Side-chain choices for a nanobody against a Spo0E family phosphatase

An aspartate, flanked in sequence by a leucine and another aspartate, sits within the helical site considered here. The target is an aspartyl-phosphate phosphatase of the Spo0E family from Bacillaceae, and the binder is a nanobody. All structures and outcomes below were computed, so they are plausible predictions untested by experiment.

Target sequence: MTTGTSLEIQIEQLRKKMYHAYENNESYDHIIKISQKLDDLLNKLDNLKKTHKLNEKSGGRLYR

Starting nanobody: EVQLVESGGGVVQPGGSLRLSCAASGFPSPLHTMYWYRQAAGIERELIASILVEDLILYVDSVKGRFTISRDNSENTMYLQMNSLRAEDTGLYYCAKYESYYDDSLGGYVPKIYWGQGTLVTVSS

The predicted pose of the binder on its target:
Amino acid sequence: MTTGTSLEIQIEQLRKKMYHAYENNESYDHIIKISQKLDDLLNKLDNLKKTHKLNEKSGGRLYR
Amino acid sequence: EVQLVESGGGVVQPGGSLRLSCAASGFPSPLHTMYWYRQAAGIERELIASILVEDLILYVDSVKGRFTISRDNSENTMYLQMNSLRAEDTGLYYCAKYESYYDDSLGGYVPKIYWGQGTLVTVSS
């Protein structure tokens, strides 16, 4: 189906990794890079949801 | 267009306080990952404080306990409260924002850090 479900799993895994690194006082560079990767995935998910929503509107109107 | 504008810099004596502001405008996404950097003359910019996804906050050891980063999303503004200032805190203070946007010509997401112009902090007796 959509890559959104796989992407949401990746986001949750990275979120857990970020909290783990934060709680264990891992290097700031590492924690920041995880946060940047989360930002990347959150933006990608948001764009996929926007594209899916637009396709749903177009496809639904066309098939109805 | 996206823009970051710092303010609040000035001249203070050692032990004094300053509050820096970073006003963000034009960004299409929420202010997730933002930073304060500083640059003393002749050296590389150094990260001093970060406010990350889900408001996790990091400080470098040299500013812990003296500086406080915060964010007011209703004002699209990040702050740095600086207390107990020392001569070595003198420098140009930059705010920065991580952003990733899709680039059609590259066929993928392009990470970019947006920088403000900086605000000067001088700590001298």

Numbering is sequential along each chain and follows no antibody scheme. Each candidate mutated the current lead, initially the starting nanobody, and was compared with it.

The first candidate, E54I/L56R in CDR2, was predicted to destabilize the complex. Binder E54 had formed a salt bridge with target R15 and a hydrogen bond to target Y19, while L56 lay against target M18, Y19 and Y22. The candidate could not be placed reliably. Removing a charge partner or pushing arginine into a nonpolar patch could each have been responsible.

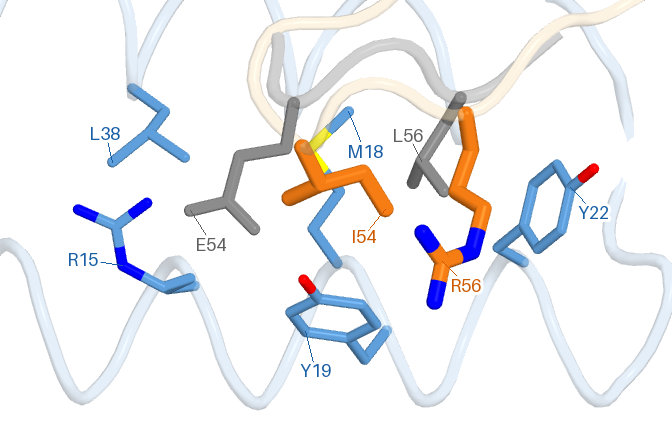
E54I/L56R near target R15, M18, Y19 and Y22, with old side chains gray, new ones orange and target residues blue. In every panel, a dashed line is a polar contact in that particular model; the text goes by what most predictions agree on, which may be fewer bonds.

V53M, also in CDR2, gave a less stable predicted complex. Methionine kept valine's backbone hydrogen bond to target S35 and its contact with target L38, and also reached target L42. These contacts did not explain the loss.

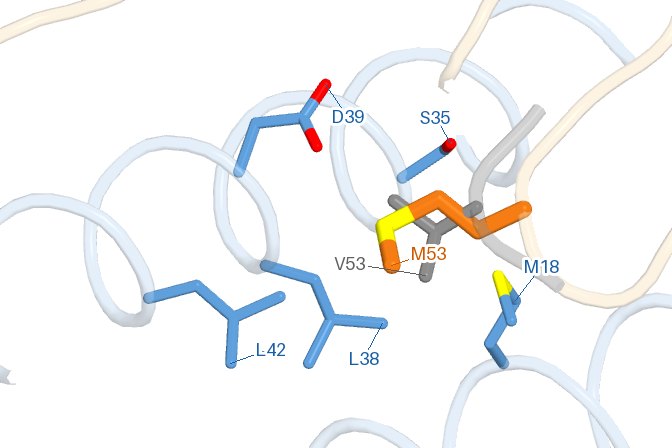
V53M with target S35, L38 and L42.

In CDR3, S100L was expected to destabilize the complex. Serine had hydrogen-bonded to target D40 and made a backbone hydrogen bond with target N43. No dependable pose emerged, but leucine's side chain cannot donate a hydrogen bond to a carboxylate, which may have mattered.

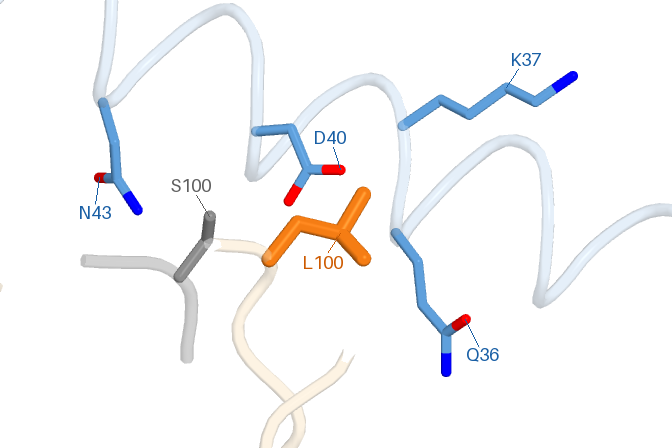
S100L laid onto the earlier design's pose, beside target Q36, D40 and N43.

For T33Y in CDR1, the prediction was destabilization. The small threonine had hydrogen-bonded to target S35 and D39. The new binding geometry was uncertain, though an aromatic ring may simply have been too large for this spot.

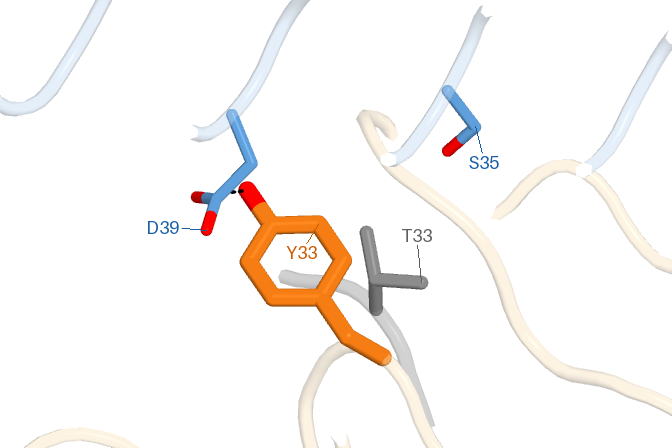
T33Y with target S35 and D39.

E54T/L56Y was predicted to destabilize the complex severely. It yielded no trustworthy pose, leaving only chemistry to suggest why. Threonine lacks the charge to pair with target R15, and tyrosine could have crowded the target M18, Y19 and Y22 patch that accommodated leucine.

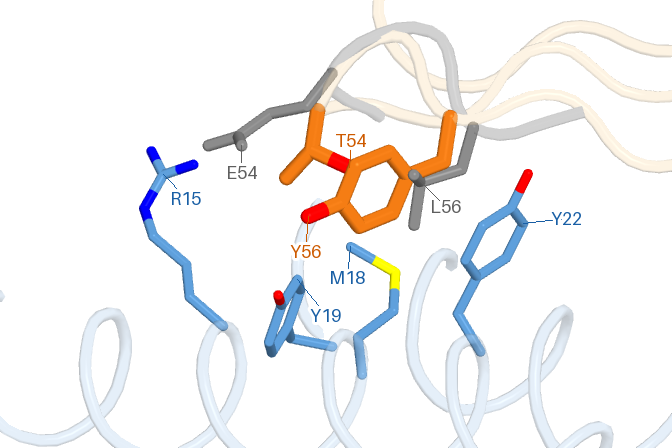
E54T/L56Y among target R15, M18, Y19 and Y22.

Y59F in CDR2 left predicted stability about the same and was not kept. Both residues made a backbone hydrogen bond with target Y28, suggesting that the binder's hydroxyl was dispensable here.

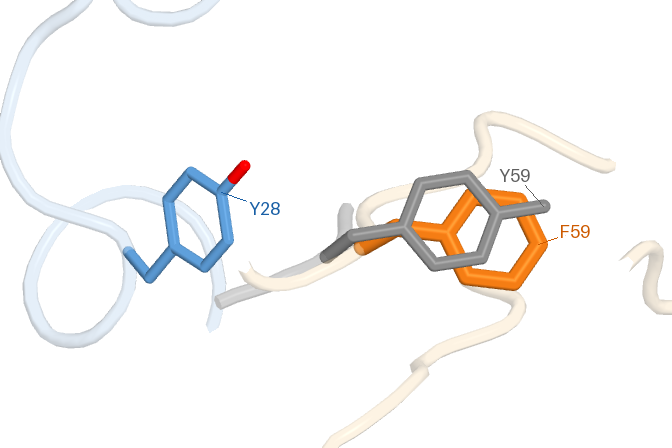
Y59F beside target Y28.

L58N/Y109F, spanning CDR2 and CDR3, destabilized the modelled complex. Binder L58 had nestled among target Y22, Y28 and I31, while binder Y109 had rested on target N43 and K44 and hydrogen-bonded to N47. The candidate's placement was unresolved. A polar amide in the hydrophobic cluster, the missing hydroxyl, or both could account for the result.

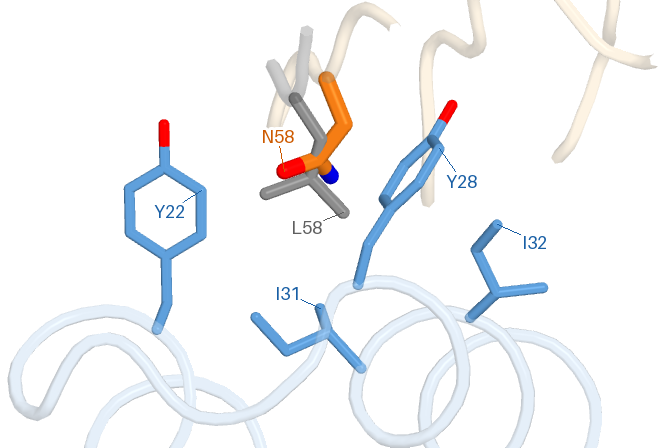
L58N with target Y22, Y28, I31 and I32.

E54D/S100Y made little difference to predicted stability, so the current lead stayed. Aspartate preserved the links to target R15 and Y19 and added packing against Y19. Binder Y100 leaned on target Q36 and D40 but gave up serine's hydrogen bonds, and binder Y98 lost its hold on target D40. Gains and losses may have cancelled.

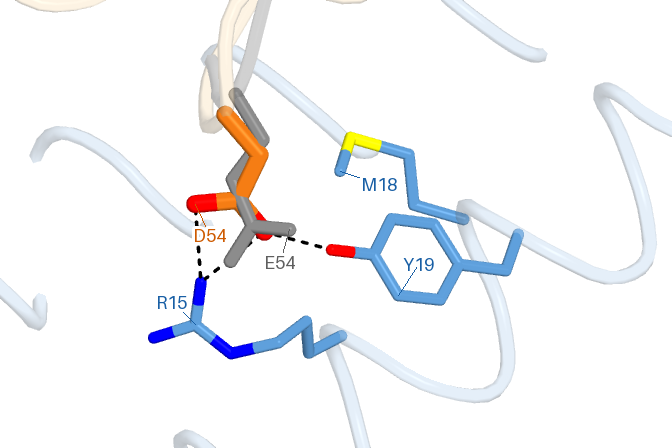
E54D with target R15, M18 and Y19.

T33I was predicted to stabilize the complex greatly, and this candidate became the current lead. Isoleucine traded threonine's hydrogen bonds for packing against target S35, Q36 and D39. Elsewhere, binder L52 gained contact with target I31, and binder L58 a backbone hydrogen bond with target Y28. Even polar residues offer carbon surfaces, and a compact, branched side chain probably fitted these where tyrosine could not.

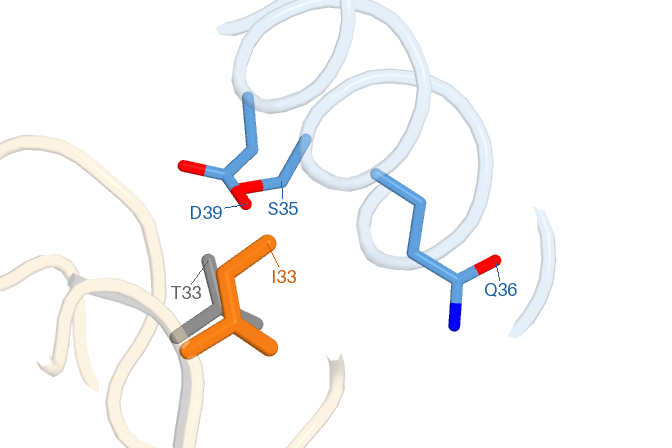
T33I with target S35, Q36 and D39.

Next door in CDR1, H32R stabilized the predicted complex and was carried forward with T33I. Histidine had touched and hydrogen-bonded to target D39. The longer, positive arginine formed salt bridges with target D39 and D46, lay along L42 and hydrogen-bonded to N43. Its reach and charge apparently outweighed the loss of some binder contacts with target Y28 and I31.

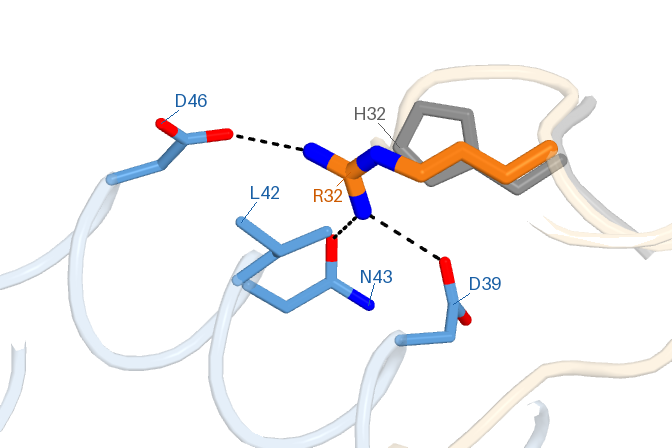
H32R with target D39, L42, N43 and D46.

E54D/P111S was predicted to stabilize the complex, and both mutations joined the current lead. Aspartate again kept the salt bridge to target R15 and the hydrogen bond to Y19 while adding packing on that tyrosine. In CDR3, proline had made no lasting target contact, and serine only grazed target D40. New hydrogen bonds linked binder I57 to target Y22 and binder S100 to target N43. The shorter acid or a more flexible loop may have helped, but neither mutation was tested alone.

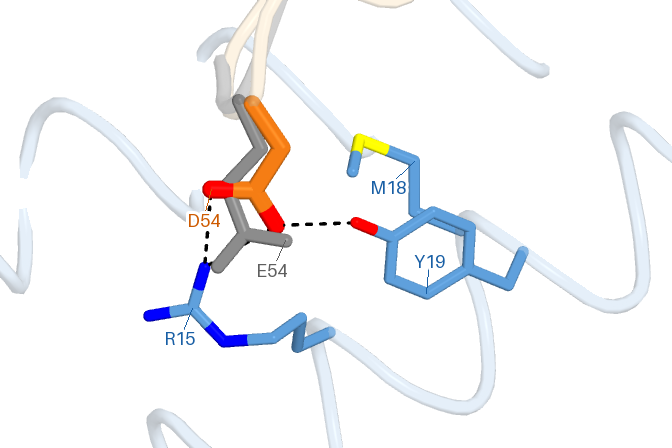
E54D beside target R15, M18 and Y19.

With Y109L in CDR3, predicted stability hardly moved, and tyrosine was retained. Leucine contacted target D40 in place of K44 and N47, while binder Y102 picked up target N47, perhaps compensating.

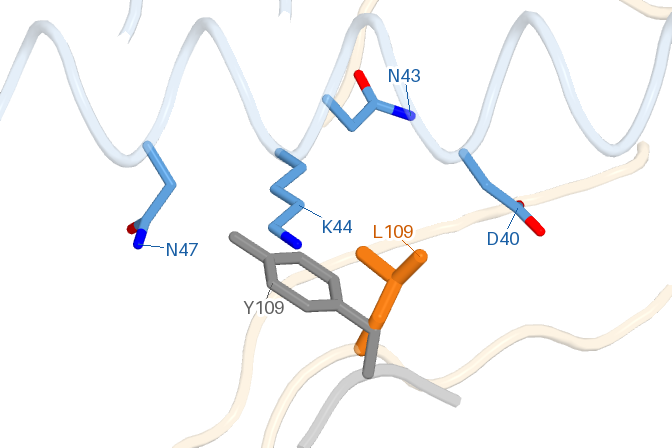
Y109L with target D40, N43, K44 and N47.

L52Y in CDR2 brought a large predicted destabilization. Tyrosine retained leucine's contacts with target I32 and S35 and added I31. However, binder V53 lost its contact with target M18 and its backbone hydrogen bond to target S35, and binder D54 no longer packed against target Y19. The larger ring seemed to displace its neighbors in the loop.

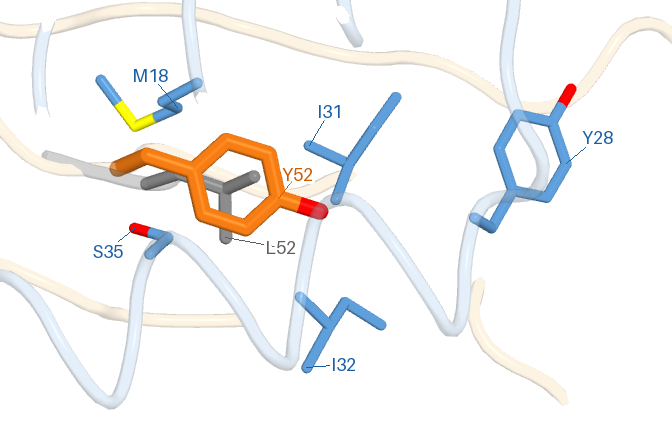
L52Y with target M18, I31, I32 and S35.

G108E in CDR3 was predicted to be roughly neutral and was set aside. Neither glycine nor glutamate engaged the target consistently, so the added charge presumably had no partner there.

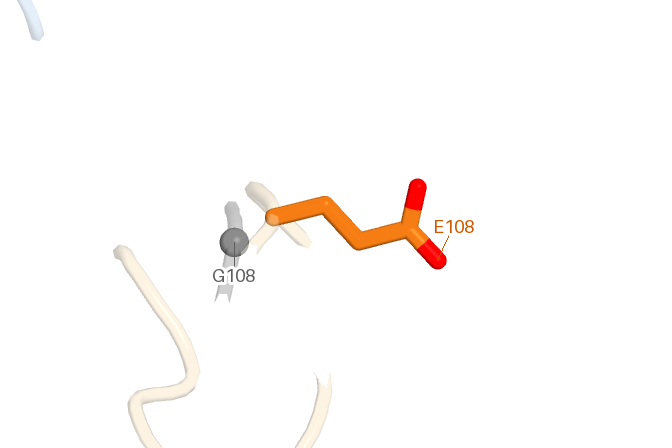
G108E, with no target residue close enough to be drawn.

P30K/E99D, in CDR1 and CDR3, neither stabilized nor destabilized the modelled complex appreciably and was not adopted. Binder P30 had brushed target N43, and lysine only skimmed target D46. Binder E99 had lacked a steady target contact, whereas aspartate sat near the like charge of target D39. Neither offered a substantial new attraction.

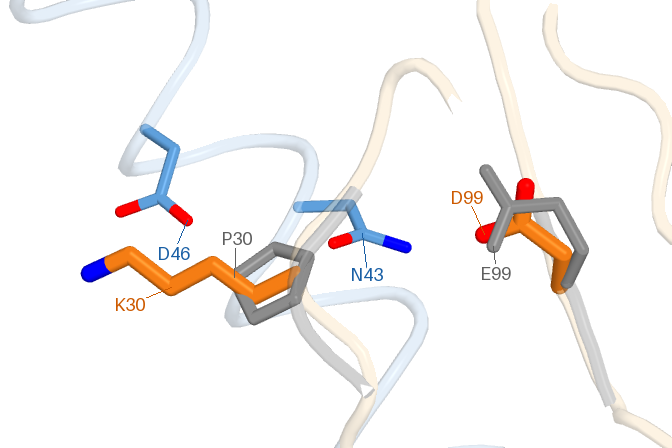
P30K/E99D with target N43 and D46.

Y35F in CDR1 left the complex about as stable in the prediction, and the current lead stood. Phenylalanine still covered target I32 but lost the hydrogen bond to target Q36, implying that this bond contributed little.

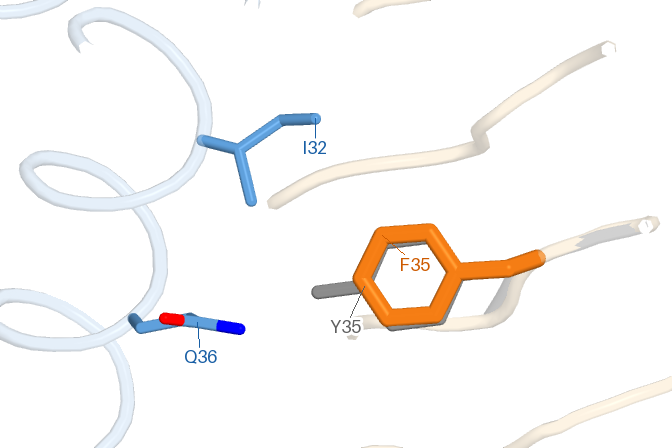
Y35F with target I32 and Q36.

The best design overall was H32R/T33I/E54D/P111S. Its interface was modelled with confidence, and its complex was predicted to be far more stable than the starting one.

Final sequence: EVQLVESGGGVVQPGGSLRLSCAASGFPSPLRIMYWYRQAAGIERELIASILVDDLILYVDSVKGRFTISRDNSENTMYLQMNSLRAEDTGLYYCAKYESYYDDSLGGYVSKIYWGQGTLVTVSS

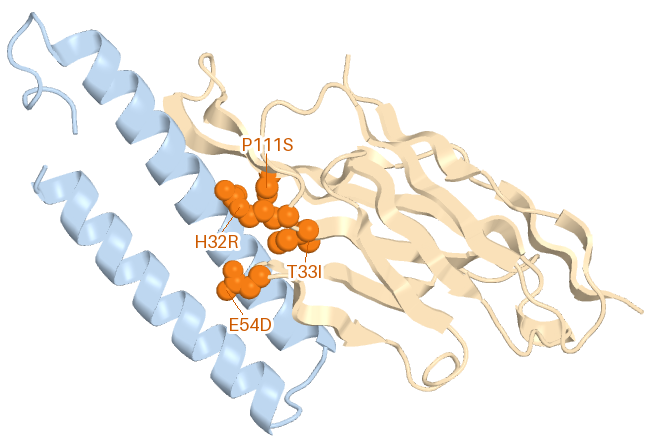
The whole final complex, with the target pale blue, the binder pale orange and side chains that differ from the start as orange spheres.

Against this target, the predictions favor a compact hydrophobic side chain at binder position 33, lying on target S35, Q36 and D39, and a long, positive one at binder position 32 to pair with target D39. In CDR2, they favor an acid at 54 facing target R15 and Y19, with modest aliphatic residues at 52, 53, 56 and 58 covering the nonpolar surface around target M18, Y22, I31, I32 and L38. In CDR3, the hydroxyl-bearing Y98 and S100 suit target D40.

The predictions tolerate phenylalanine at binder positions 35 and 59 and some variation at 30, 99, 108 and 109. They argue against bulky rings at 33 and 52, methionine at 53 and leucine at 100. With less certainty, because those mutations came in pairs, they also discourage removing the acid at 54 or replacing the leucines at 56 and 58 with polar or larger side chains.